Nanobody design against a DUF6848 domain-containing protein

The target is a DUF6848 domain-containing protein from Desulfovibrionaceae: MADDTPTKATEYVELKHEFFDRFKDADVTFKFHFKRPSTPQVARVQKSVLKNAGQAFRNLIMETVKPEDKDALKTALDEYSGLASTFGGALMASCGFGDLGN

The starting nanobody, numbered sequentially like the target: EVQLVESGGGLVQPGGSLRLSCAASGSTISGNTMAWYRQAPGKGRELVAGIFGENFPAYADSVKGRFTISRDNAKNTLYLQMNSLRPEDTAVYYCAFRRNNGPGPGDTDYWGQGTLVTVSS

Predicted starting complex, target first:
């Protein structure tokens, strides 16, 4: 029924990352929402990550981030470029491409 | 300061298996990109496998299906399980750490001392 249309509970996943920034002497927390990457986006990451992981993941997460989070993500990546691999890797894992087993 | 110490290398027959370990100190490895590189005599260092962020592994075509990268965050240790080893896998294997969740610009690479893997009859 139309009212039973999926609520989109799985359209965006929330990914959170927190760490201590020694230069600021403070904890820093980032929380962003991403949609499932498309098959072409996944394939592009898999082909390019060994050559340039930072750029591959930056492109992925900027293309998949919830529009409301996009400016904040861009600002965070400008300050902490390593977050590209952090969130990009987590996003890929959420789609079943991570999880190396025990 | 990050320090990486590899172990587990050795002499093995073709078709055999080895498990490399990389113990990290000076930073937690959880959430950070880590990788294994190798360098055969007279050749450049090549990326073998990496874990990007917490749980996204990627492999060079030459080792796909034979090598498995993993990490144990509780032991702060990265592993490389190498199966079906071939003579062309002979190299010094290096653990690498890339800072991707800390402060400051860009990734920073740290390297271990290397562990020798020799695949020979």
């Amino acid at each position: 029924m139309a009212d039973d249309t999926p609520t989109k509970a799985t359209e965006y996943v929330e990914l959170k990352h927190e760490f201590f920034d020694r230069f600021k002497d403070a904890d820093v927390t980032f929380k962003f929402h991403f949609k499932r990457p498309s098959t072409p986006q996944v394939a592009r990451v898999q082909k390019s990550v060994l050559k340039n992981a930072g750029q591959a993941f930056r492109n992925l997460i900027m293309e998949t981030v919830k529009p409301e989070d996009k400016d904040a993500l861009k600002t965070a990546l400008d300050e902490y470029s390593g977050l590209a691999s952090t969130f990009g890797g987590a996003l890929m894992a959420s789609c079943g491409f991570g999880d190396l087993g025990n | 300061e990050v320090q990486l110490v590899e172990s587990g290398g050795g002499l093995v027959q073709p078709g055999g298996s080895l498990r490399l370990s990389c113990a990290a100190s000076g930073s937690t490895i959880s959430g950070n990109t880590m990788a294994w590189y190798r360098q055969a005599p007279g050749k450049g260092r090549e990326l073998v496998a990496g874990i990007f962020g917490e749980n996204f592994p990627a492999y060079a075509d030459s080792v796909k299906g034979r090598f498995t990268i993993s990490r144990d965050n509780a032991k702060n240790t990265l592993y490389l399980q190498m199966n079906s080893l071939r003579p062309e896998d002979t190299a010094v294997y290096y653990c690498a750490f890339r800072r991707n969740n800390g402060p400051g610009p860009g990734d920073t690479d740290y390297w271990g001392q290397g562990t020798l893997v020799t695949v020979s009859s």

All structures and binding effects here come from computation, not measurement.

1. Is swapping F to L at position 52, in the binder's CDR2, a gain or a loss for predicted binding? Result: Seemingly a loss. F52 rests against target V49, L50, A53 and F57, whereas the leucine candidate has no reliable modelled placement. This hydrophobic patch may need a broad, flat ring.

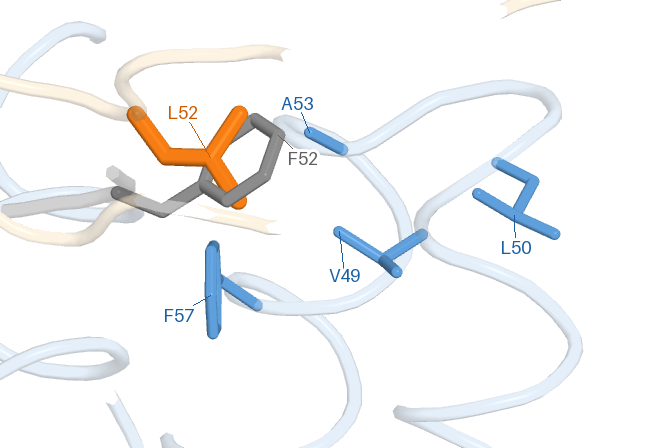
F to L at position 52 near target V49, L50, A53 and F57, with the old side chain gray, the new one orange and target residues blue. In every panel, a dashed line is a polar contact in that particular model; the description keeps to bonds found in a majority of the models.

2. What do F to E at position 56 (CDR2) and N to Q at position 101 (CDR3) do to predicted engagement? Result: Probably weaken it. Binder F56 lies against target V45, F57, G89, M92 and F97, while N101 only grazes target F19. The candidate cannot be placed with confidence. Burying a charge among nonpolar residues is a plausible cause, though neither swap is tested alone.

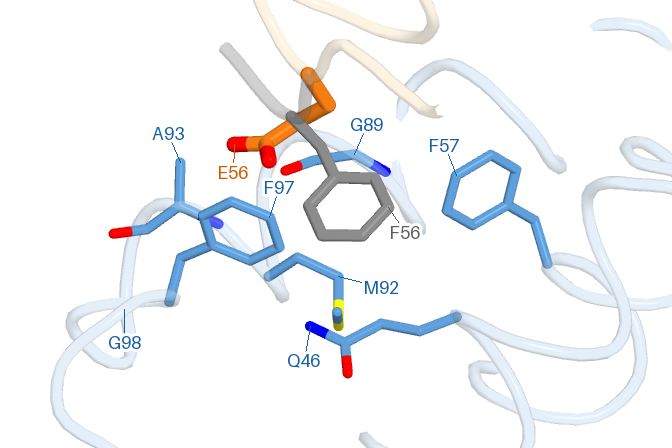
F to E at position 56, with target F57, M92 and F97.

3. Where do F to Y at position 56 and G to Y at position 106 (CDR3) land the design relative to the running best? Result: Above it in the prediction, so both carry forward. Y56 keeps the ring's contacts except target V45. Y106 merely brushes target S81, losing glycine's backbone hydrogen bond, but binder G104 gains one to target E79. CDR2 also picks up target D99 and L100. Neither swap can take sole credit.

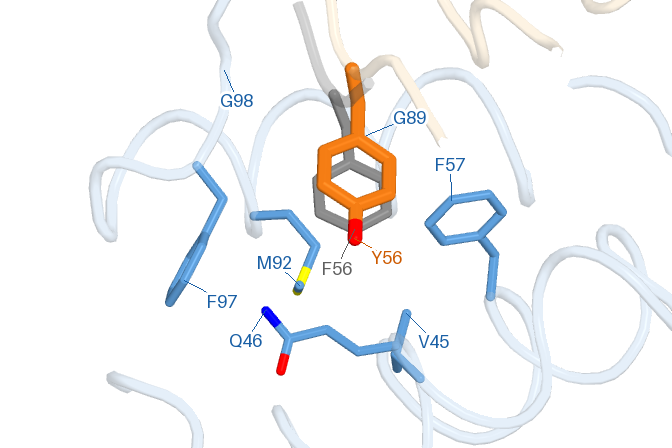
F to Y at position 56, with target F57, G89, M92 and F97.

4. Can F to V at position 52 and N to D at position 55, both in CDR2, be regarded as beneficial? Result: No, they are predicted to be highly detrimental. F52 covers the hydrophobic patch and N55 touches target L100; afterwards, no dependable arrangement emerges. Valine may be too small to replace the ring, and the new charge could also contribute.

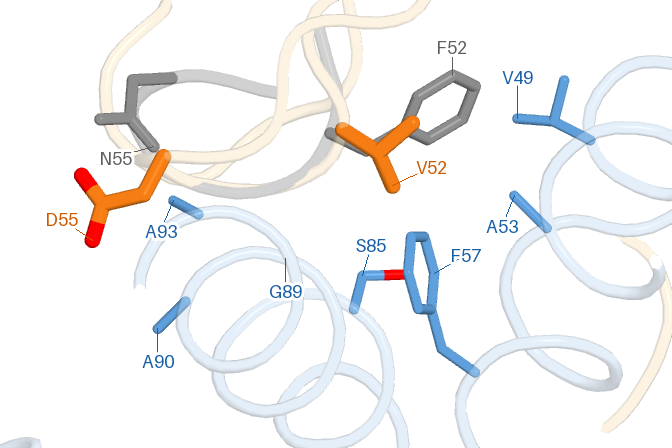
F to V at position 52 and N to D at position 55, with target V49, A53 and F57.

5. True or false: with P to T at position 57 (CDR2) and G to S at position 104 (CDR3), predicted binding is less tight than the running best's. Result: False; it is tighter, and both swaps stay. T57 trades proline's packing against target D99 and L100 for a hydrogen bond to that aspartate's backbone. S104 keeps the backbone bond to target E79 and adds bonds to target S81, while binder N101 gains one to target H17. These polar links may outweigh CDR2's lost packing.

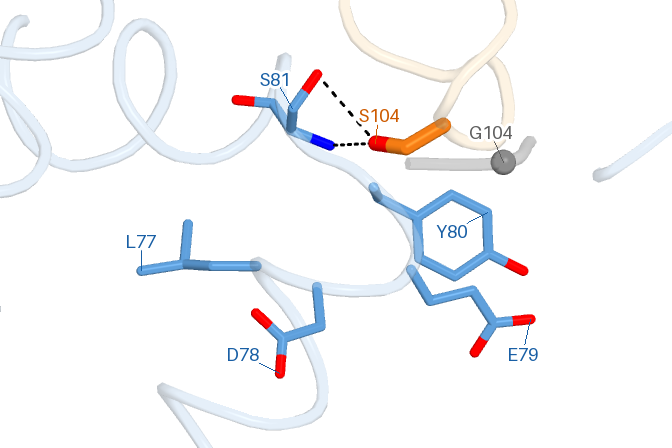
G to S at position 104, with target D78, E79 and S81.

6. Are Y to F at position 59 (CDR2), N to T at position 100 and P to L at position 103 (both CDR3) a predicted gain or loss? Result: Seemingly a loss. F59 makes fuller contact, against target D99, L100 and G101. However, T100 touches target H17 in place of asparagine's G82 contact and T86 hydrogen bond, and L103 abandons proline's contact with target F23. Binder N101 and S104 also lose hydrogen bonds, suggesting a disturbed CDR3.

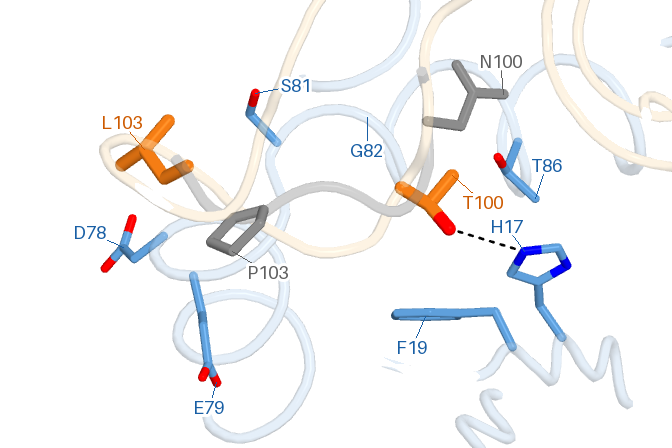
N to T at position 100 and P to L at position 103, with target H17, G82 and T86.

7. What do F to M at position 52 and N to S at position 100 do to predicted engagement? Result: Probably weaken it greatly. The ring against target V49, A53 and F57 goes, as does the amide bonded to target T86, and the modelled placement becomes uncertain. Flexible methionine may fit poorly, and serine may fall short.

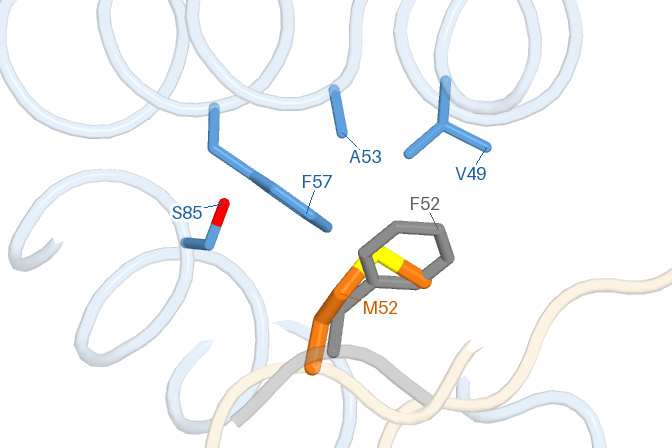
F to M at position 52, with target V49, A53 and F57.

8. Where does G to V at position 102, in CDR3, land relative to the running best? Result: Above it in the prediction, and it is kept. Glycine only skims target E79, Y80 and S81, whereas valine meets target F23. Binder P103 gains target Y80, and Y106 also reaches F23. Valine plausibly adds nonpolar surface while stiffening the loop.

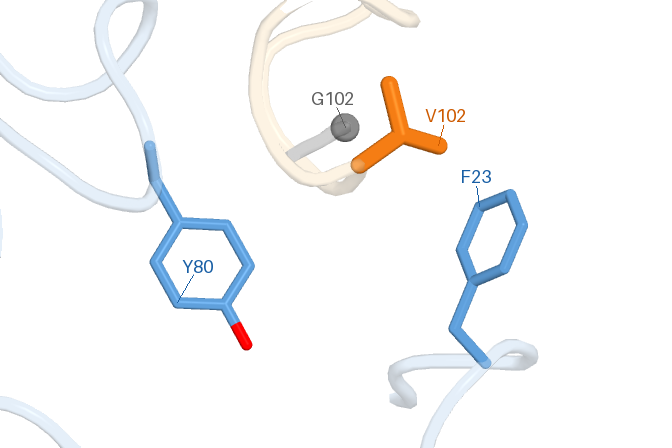
G to V at position 102, with target F23 and Y80.

9. Can N to M at position 101 be regarded as beneficial? Result: No, it is predicted to be highly detrimental. Methionine keeps asparagine's contact with target F19 but loses the hydrogen bond to target H17. The new contacts of binder P103 and Y106 vanish too, so asparagine probably helps position the loop.

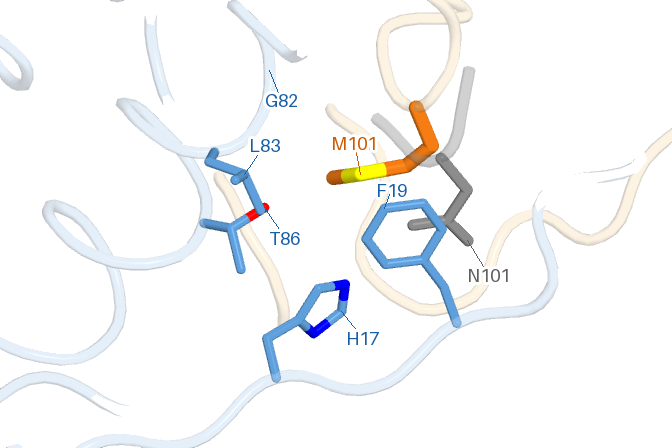
N to M at position 101, with target H17 and F19.

10. True or false: F to Y at position 52 makes predicted binding less tight than the running best's. Result: False; it is tighter, and Y52 carries forward. The ring still meets target V49, A53 and F57 and now reaches S85. Tyrosine seems to preserve the aromatic fit while extending toward a polar neighbor.

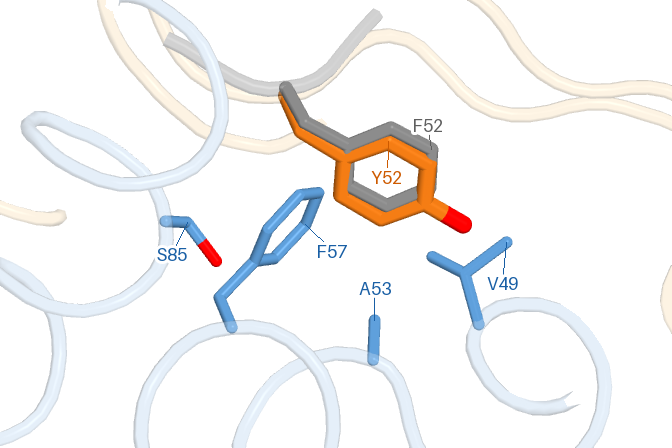
F to Y at position 52, with target V49, A53, F57 and S85.

11. Are E to A at position 54 (CDR2), R to D at position 99 and D to L at position 107 (both CDR3) a predicted gain or loss? Result: Seemingly a gain, and all are kept. Position 54 has no lasting contact either way. Binder D99 has none either, but removes a positive charge near target R22. L107 exchanges a hydrogen bond to target S81 for packing against G82. Reduced repulsion and added packing could both help.

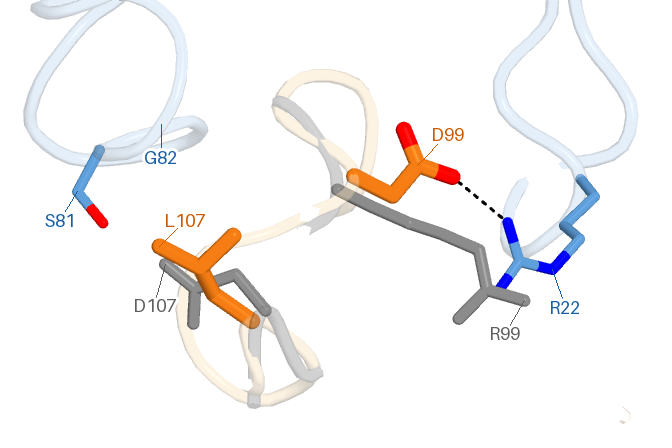
D to L at position 107 and R to D at position 99, with target R22, S81 and G82.

12. What does S to R at position 104 do to predicted engagement? Result: Probably little, so serine stays. Arginine forms a salt bridge with target D78 and retains backbone bonds to D78 and E79. Yet it gives up serine's bonds to target S81 and approaches the positively charged target R58. These effects appear to cancel.

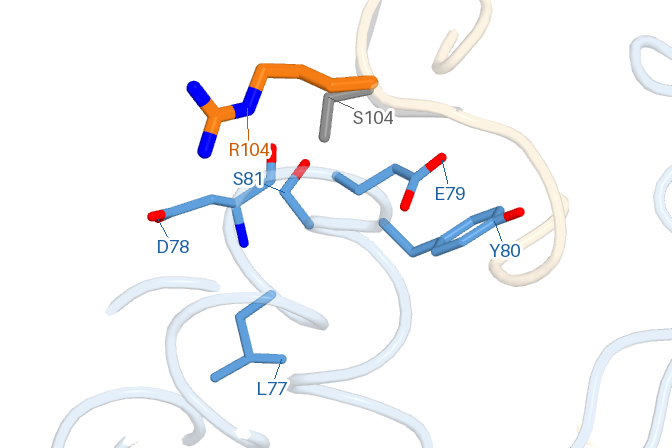
S to R at position 104, with target D78, E79 and S81.

13. Where does D to W at position 99 land relative to the running best? Result: Below it in the prediction. Tryptophan leans on target R22, where aspartate has no steady contact, but binder L107 loses target G82. The bulky ring may displace part of the loop.

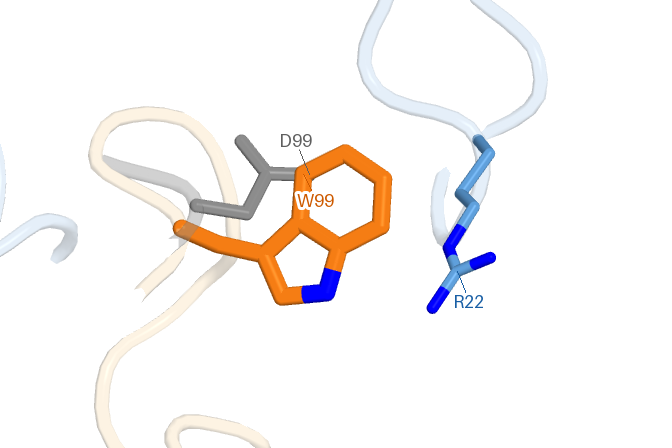
D to W at position 99, with target R22.

14. Can Y to L at position 56 and N to H at position 100 be regarded as beneficial? Result: No, they are predicted to be detrimental. L56 loses target G89 and F97 while gaining L100. H100 replaces the hydrogen bond to target T86 with one to G82's backbone and touches S85. Binder T57 gains backbone bonds, but these apparently cannot offset losing the ring, the amide or both.

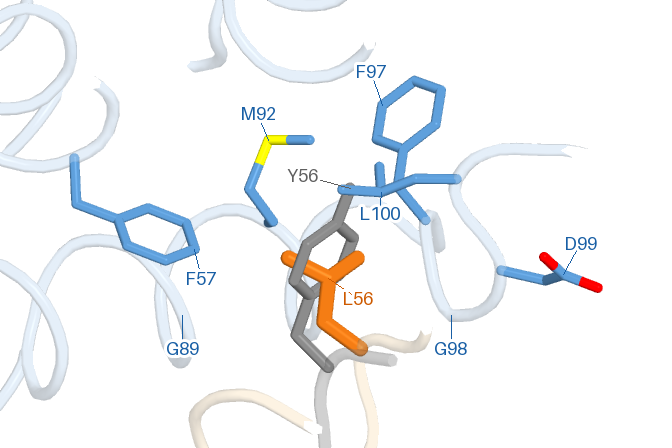
Y to L at position 56, with target F57, G89, M92 and F97.

15. True or false: Y to I at position 52 and A to K at position 58 (CDR2) make predicted binding less tight than the running best's. Result: True, by a wide margin. I52 retains only target F57, while K58 presses against target V49 and L50, which alanine scarcely reaches. The binder shifts, and its N100 loses the bond to target T86. Ring loss and crowding by lysine are both plausible causes.

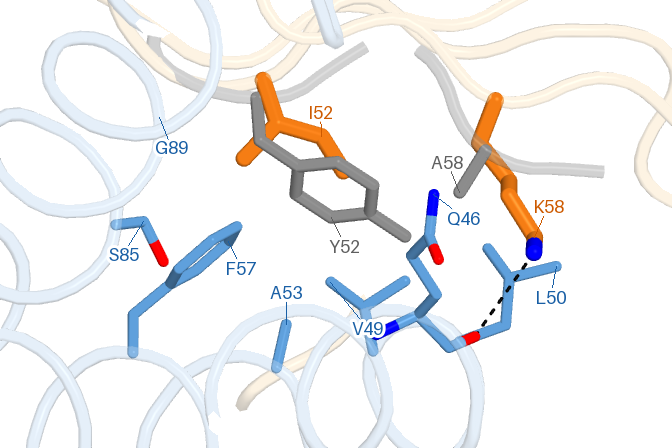
Y to I at position 52 and A to K at position 58, with target V49, L50, A53 and F57.

16. Are D to G at position 99, N to D at position 101 and Y to G at position 106 a predicted gain or loss? Result: Seemingly a large loss. Position 99 still lacks steady contacts, D101 keeps target F19 but loses the H17 bond, and G106 gives up target F23. Binder N100 picks up H17 and F19, while S104 and L107 lose contacts. Extra glycines and an altered charge may reorganize CDR3.

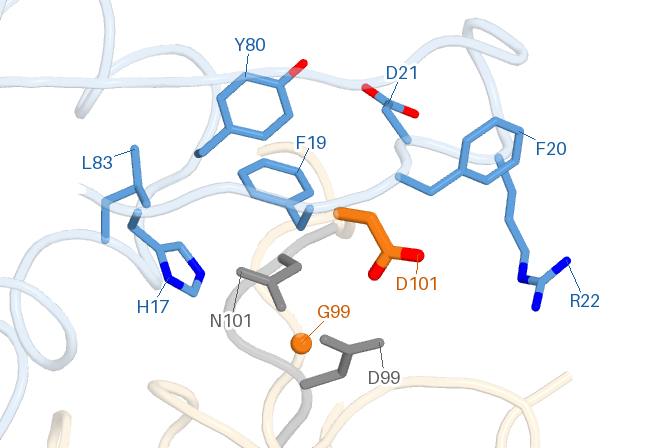
N to D at position 101 and D to G at position 99, with target H17, F19 and R22.

The best design overall is candidate 11, with a confidently modelled interface and far better predicted binding than the start: EVQLVESGGGLVQPGGSLRLSCAASGSTISGNTMAWYRQAPGKGRELVAGIYGANYTAYADSVKGRFTISRDNAKNTLYLQMNSLRPEDTAVYYCAFRDNNVPSPYLTDYWGQGTLVTVSS

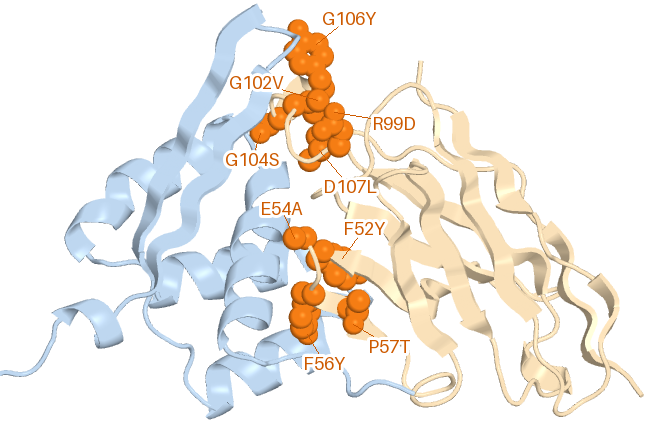
The whole final complex, with the target pale blue, the binder pale orange and side chains that differ from the start as orange spheres.

The predictions favor aromatic rings in CDR2: Y52 against target V49, A53 and F57, and Y56 against target F57, G89, M92 and F97. Nearby, binder L47 meets target L50, while binder Y59 and K64 engage target D99, the lysine through a salt bridge.

In CDR3, they favor asparagines at positions 100 and 101, hydrogen bonded to target T86 and H17 respectively, and serine or arginine at position 104, bonded to the target backbone around E79. Binder V102, P103 and Y106 supply nonpolar surface around target F23, and L107 covers target G82.

They disfavor nonaromatic residues at position 52, methionine at 101 and tryptophan at 99. Replacing the ring at 56 or the asparagine at 100 also looks risky, as does a positive charge near target R22, although that evidence comes only from combined swaps.